# Substitutions in a minibinder against a bacterial protein

The target is a bacterial putative restriction endonuclease domain-containing protein.

Target sequence: MAVQALPQKITYEEWLQMPETNQPCEIIDGEIKMSPAPNLLHQFLVGEISALLREIVHKDRGVVLTSPVDVIVSRSPFKTRQPDIMVVLFRESGWQNLQAVLEAPSGEVVPDLVVEVLSPSERRQSVEEKIEDYRRIGVREFWLVSPEAETVEVLRLGEAGIERIGLYGRGDIVRSELLPECQIDTNRLFA

Starting binder sequence: MIIESDDKEKLKEIAEKLEEEGLIEILEVEEDEDDVIIYVKPKDKTEVAKILYSIFNVFIRNSD

All structures and binding outcomes here are computed predictions, and none has been measured.

## Trial 1: D6N/K50R/I60R/N62S

Would you keep the D6N/K50R/I60R/N62S variant or drop it? Drop it; predicted binding is far weaker than the starting design's.

At the start, binder Asp6 forms a salt bridge with target Arg124, while binder Lys50 and Asn62 hydrogen-bond to the backbones of target Arg170 and Glu148, respectively. The variant cannot be placed reliably. Added positive charge may suit this arginine-rich surface poorly, but no single substitution can be blamed.

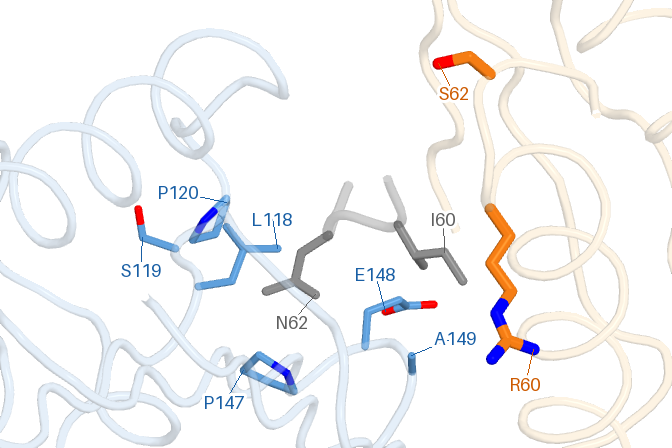
N62S and I60R are overlaid on the earlier pose, with old side chains gray, new ones orange and target residues, including Pro120 and Glu148, blue. The close-ups each come from a single predicted structure, whose polar contacts are dashed; only those that persist from model to model count as bonds in the text.

## Trial 2: F59Y/N62S

What is your verdict on F59Y/N62S: tighter, looser or the same binding? About the same, as modelled, so the starting design stays.

Like Phe59, binder Tyr59 rests against target Leu118, Arg123, Arg124 and Val127, and it adds a hydrogen bond to the target's Glu122 backbone. Binder Ser62 still meets target Pro120 and Glu148 but loses asparagine's hydrogen bond. Gains and losses may cancel.

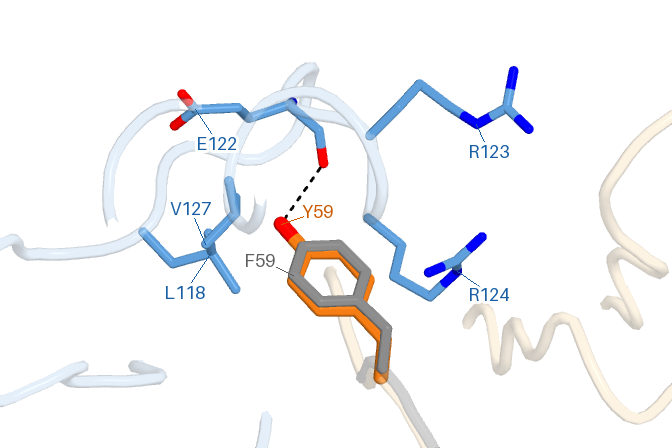
F59Y is shown with target Leu118, Glu122, Arg123, Arg124 and Val127.

## Trial 3: D6S/F59L

Does D6S/F59L reduce binding to the target? No, predicted binding holds, though neither substitution is carried forward.

Binder Ser6 gives up the salt bridge to target Arg124, while binder Leu59 preserves most of phenylalanine's packing. Position 59 apparently needs no aromatic ring, although new hydrogen bonds from binder Ile60 and Arg61 may compensate.

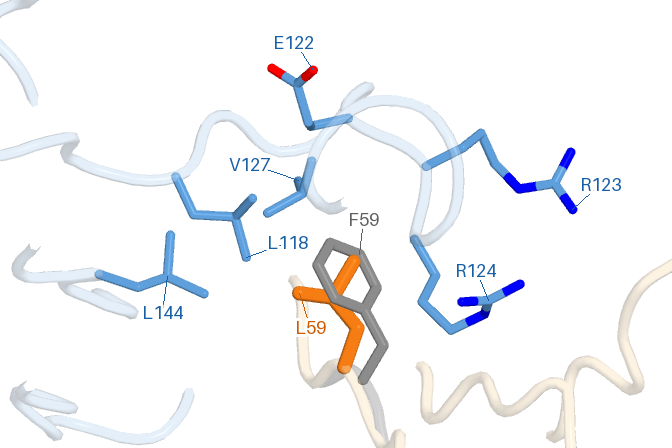
F59L is shown among target residues including Leu118, Arg123 and Val127.

## Trial 4: M1K/S5V/D32N/Y53F

Is M1K/S5V/D32N/Y53F predicted to improve on the best design so far? No, it is a large step backward.

Binder Asp32 originally pairs with target Arg123, and binder Tyr53 lies against target Ala149, Thr151 and Leu167. Removing the acid's charge or the ring's hydroxyl could matter, but the substitutions come together and yield no dependable complex.

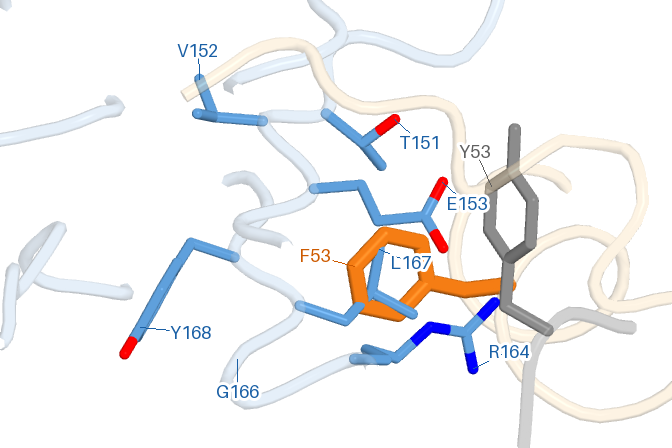
Y53F is overlaid on the earlier pose near target Thr151, Arg164 and Leu167.

## Trial 5: I37Y/T46N/F59R/S63K

Relative to the best design so far, is I37Y/T46N/F59R/S63K a tighter or a looser binder? Far looser, by prediction.

No clear binding arrangement emerges. Binder Phe59 normally covers target Leu118 and Val127, beside Arg123 and Arg124. Arginine there would plausibly match the hydrophobic residues poorly and repel the basic ones, though the other substitutions may contribute.

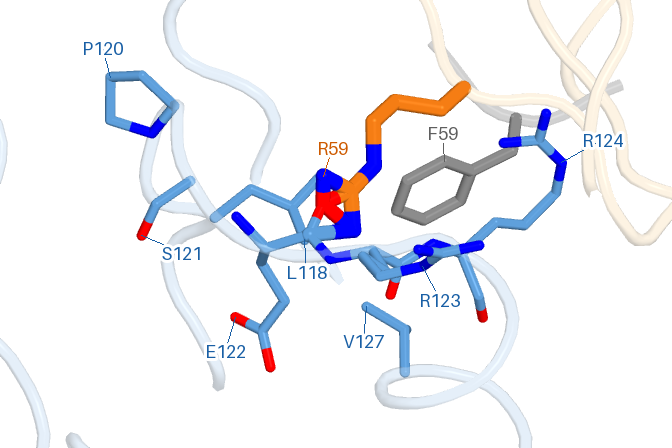
F59R is shown with target Leu118, Arg123, Arg124 and Val127.

## Trial 6: E31D/A49I/F59R/R61K

Could E31D/A49I/F59R/R61K give the binder a tighter hold? No, a much looser hold is expected.

The variant's placement is uncertain. F59R recurs, strengthening the suspicion against positive charge there, but enlarging binder Ala49 could also crowd its partner, target Ala149.

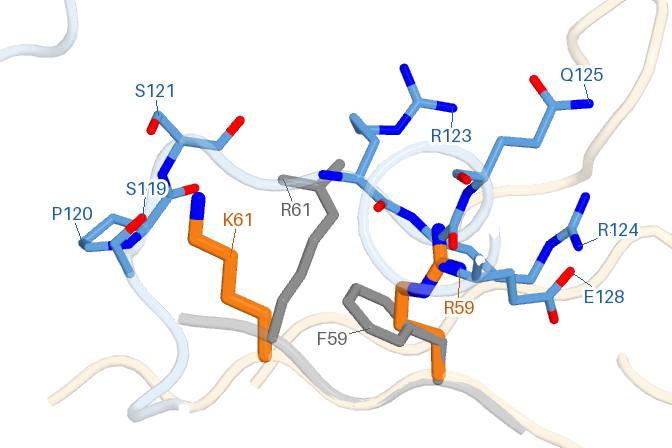
F59R and R61K are overlaid on the earlier pose near target Pro120, Arg123 and Arg124.

## Trial 7: I37V

Would you keep I37V or drop it? Either way; predicted binding hardly shifts, and the starting design stays.

Binder Ile37 only grazes target Arg123, and the shorter valine makes no lasting contact, suggesting that the lost methyl group contributes little.

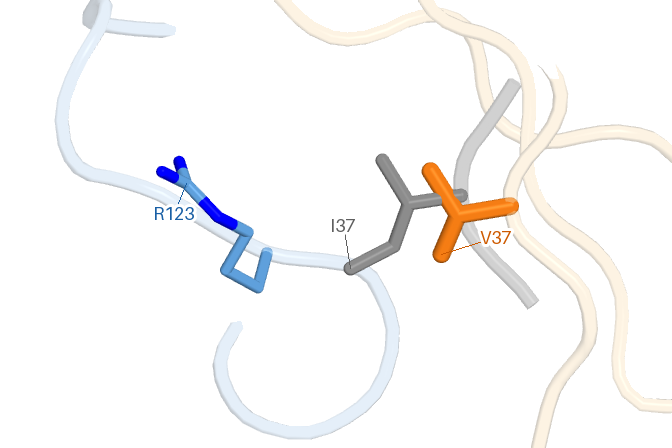
I37V is shown with target Arg123.

## Trial 8: F56N/S63P

How would you call F56N/S63P: tighter, looser or the same? Tighter, by prediction, making it the best design so far.

Binder Ser63 only brushes target Pro120, whereas proline settles against target Glu148 and may stiffen the binder's tail. Binder position 56 has no stable target contact before or after. Proline offers the more visible explanation, but neither substitution is tested alone.

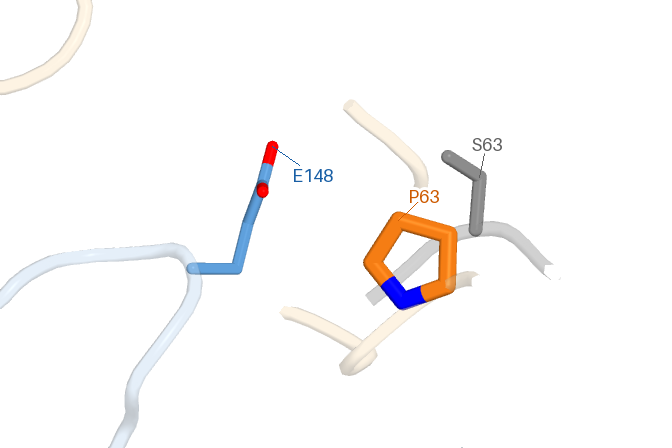
S63P is shown with target Glu148.

## Trial 9: T46G/N57G/F59K/P63V

Does T46G/N57G/F59K/P63V reduce binding? Yes, it sharply reduces predicted binding.

The variant has no trustworthy pose. Binder position 59 again receives a positive charge near target Arg123 and Arg124. Glycines may also loosen the fold, and binder Thr46 and Pro63 both had target contacts, so several causes are possible.

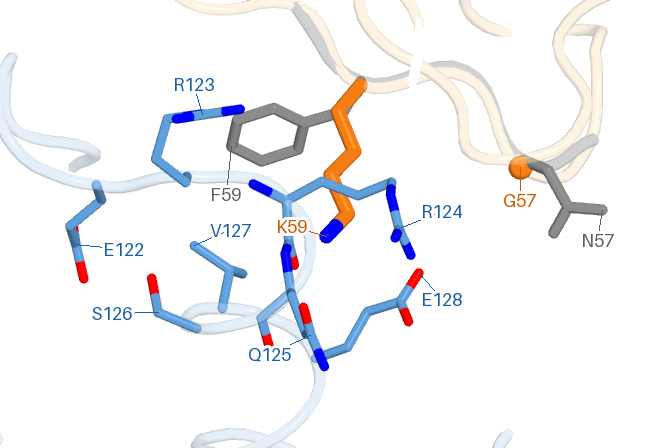
F59K and N57G are overlaid on the earlier pose near target Arg123, Arg124 and Val127.

## Trial 10: I60T

Is I60T predicted to be an improvement on the best design so far? No, it is a major step backward.

Binder Ile60 only skims target Leu118, Ser146, Glu148 and Ala149, yet with threonine no reliable complex forms in the model. These contacts do not explain the loss; perhaps the hydrophobic isoleucine holds its own strand in place.

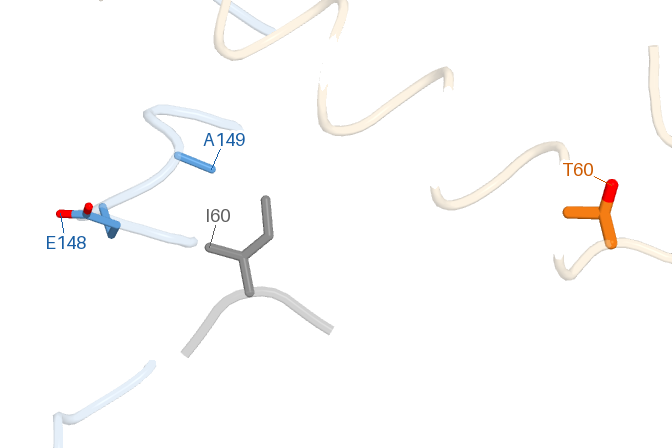
I60T is overlaid on the earlier pose beside target Glu148 and Ala149.

## Trial 11: Y53W

Is Y53W a tighter or a looser binder than the best design so far? Tighter, as computed, and it is carried forward.

Binder Tyr53, on the second helix, lies against target Ala149 and Leu167. Tryptophan leaves the former but spreads across target Glu153 and Arg164 through Leu167, hydrogen-bonding to Glu153 while keeping the backbone bond to Arg164. Its broader ring and NH donor probably suit this stretch of strands.

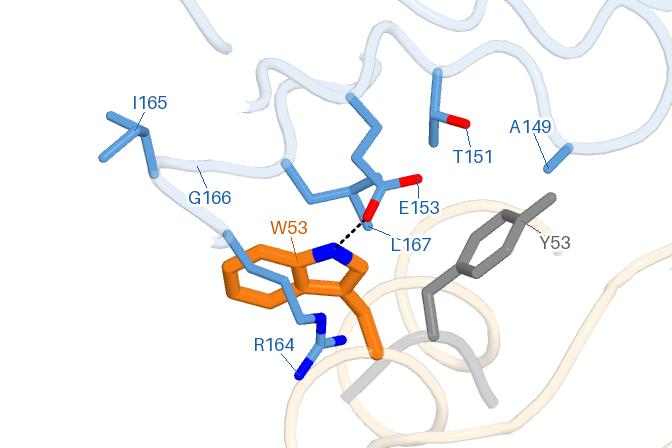
Y53W is shown with target Glu153 and Arg164 through Leu167.

## Trial 12: D6K/T46P/N57D/N62S

Could D6K/T46P/N57D/N62S tighten the binder's hold? Yes, the predicted hold is tighter, and all four substitutions are kept.

Binder Lys6 loses the salt bridge to target Arg124, but binder Asp57 takes it over and adds a backbone hydrogen bond. Binder Pro46 extends its packing from target Gly169 to Arg170, which also pairs with binder Asp44. These gains seem to outweigh contacts lost at binder positions 4 and 62, though the credit cannot be divided.

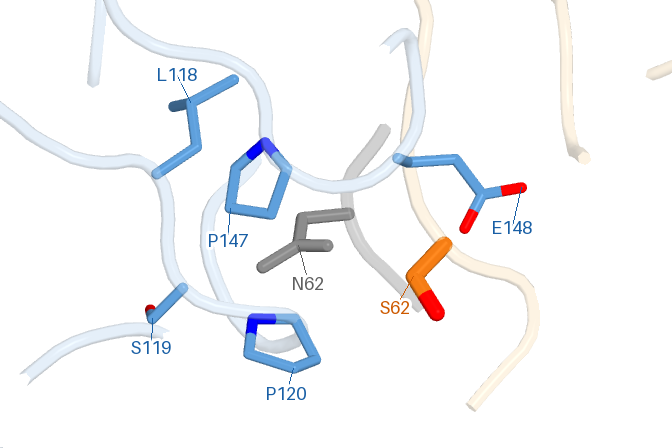
N62S is shown with target Leu118, Ser119, Pro120, Pro147 and Glu148.

## Trial 13: D64V

Would you keep D64V or drop it? Either way; modelled binding is similar, so Asp64 stays.

The binder's last residue makes only glancing contact with target Pro120, whether acidic or hydrophobic, which probably explains the indifference.

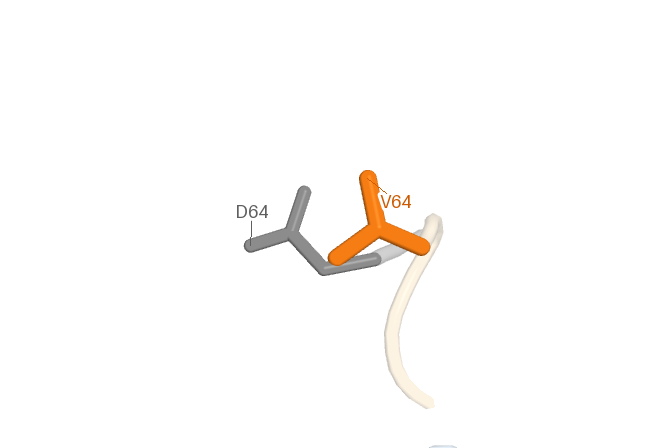
D64V is shown with no target residue near enough to draw.

## Trial 14: E4K

What is your verdict on E4K: tighter, looser or the same? Far looser, according to the prediction.

Binder Glu4 now only grazes target Arg124, yet lysine leaves the binder without a convincing pose. Direct contacts explain little, though reversing the charge may repel the nearby target arginines.

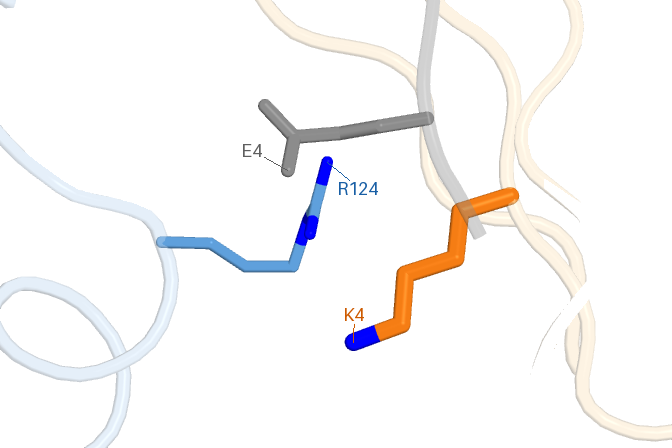
E4K is shown with target Arg124.

## Trial 15: K50V

Does K50V reduce binding? Yes, predicted binding falls steeply.

Binder Lys50 lies along target Leu167 and forms a salt bridge with target Asp172. Short, uncharged valine cannot make that bridge and favors helices less, which may be why no reliable placement emerges.

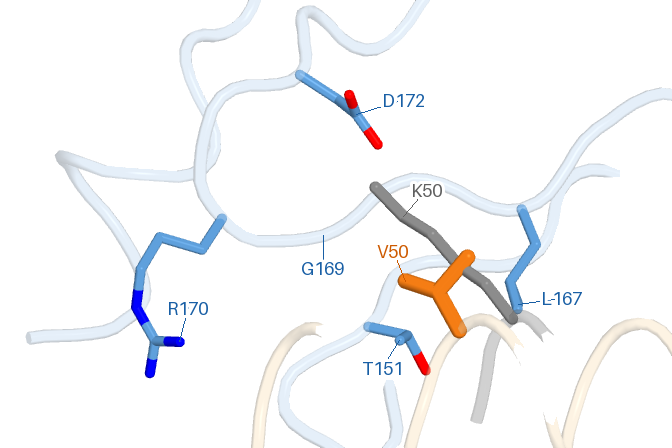
K50V is overlaid on the earlier pose near target Leu167 and Asp172.

## Trial 16: W53K

Is W53K predicted to improve on the best design so far? No, it is a large setback.

Binder Lys53 gains a salt bridge to target Glu153, but keeps tryptophan's packing only at target Leu167 and brings positive charge close to target Arg164. An ion pair apparently cannot replace the broad ring.

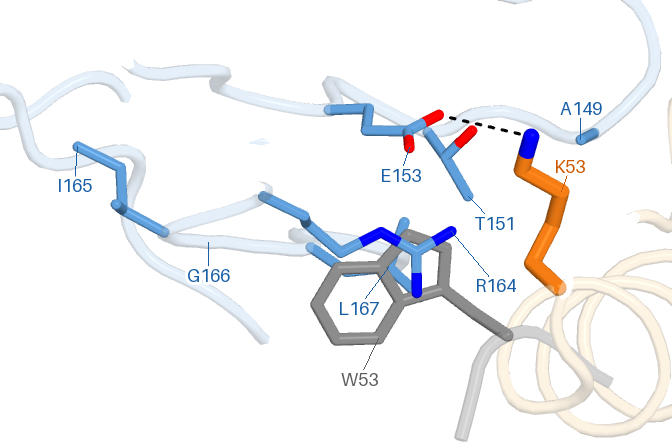
W53K is shown with target Glu153, Arg164 and Leu167.

## Trial 17: M1W/K45Q/A49I/D57N

Is M1W/K45Q/A49I/D57N tighter or looser than the best design so far? Much looser, as modelled.

The substitutions remove the charges pairing binder Lys45 with target Glu148 and binder Asp57 with target Arg124. They also add bulk near target Glu148 and Ala149. With no dependable pose, either change could be responsible.

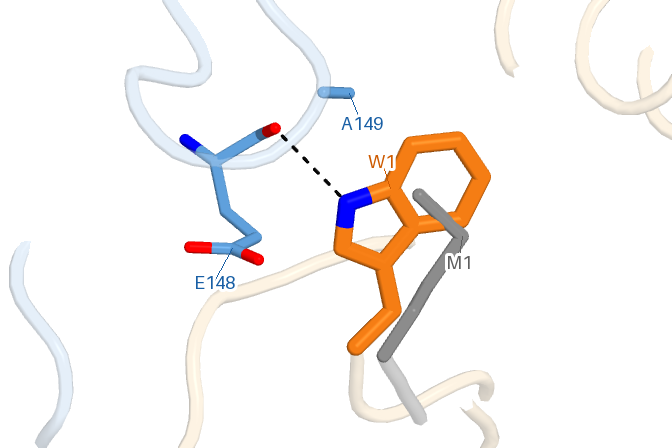
M1W is shown with target Glu148 and Ala149.

## The resulting design

The overall best carries D6K/T46P/Y53W/F56N/N57D/N62S/S63P and is predicted to bind far better than the start.

Final binder sequence: MIIESKDKEKLKEIAEKLEEEGLIEILEVEEDEDDVIIYVKPKDKPEVAKILWSINDVFIRSPD

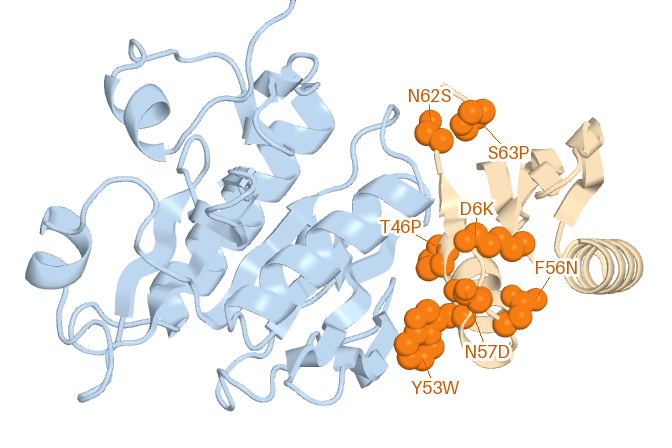
The final complex shows the target in pale blue and the binder in pale orange, with substituted side chains as orange spheres.

## What this target wants

The predictions favor two packing anchors: tryptophan at binder position 53, against target Glu153, Arg164 and Leu167, and a sizeable uncharged residue at 59, against target Leu118 and Val127. Phenylalanine, tyrosine and leucine all appear acceptable at 59.

Around these, they favor locally matched charges. Binder Lys50 pairs with target Asp172. Although never tested alone, binder Asp57, Asp44 and Lys45 pair with target Arg124, Arg170 and Glu148, respectively. Prolines at binder positions 46 and 63 belong to favored combinations.

In the binder, the predictions argue against lysine at 4 or 53, valine at 50 and threonine at 60. Positive charge at 59 also looks unfavorable, though it always comes with other substitutions.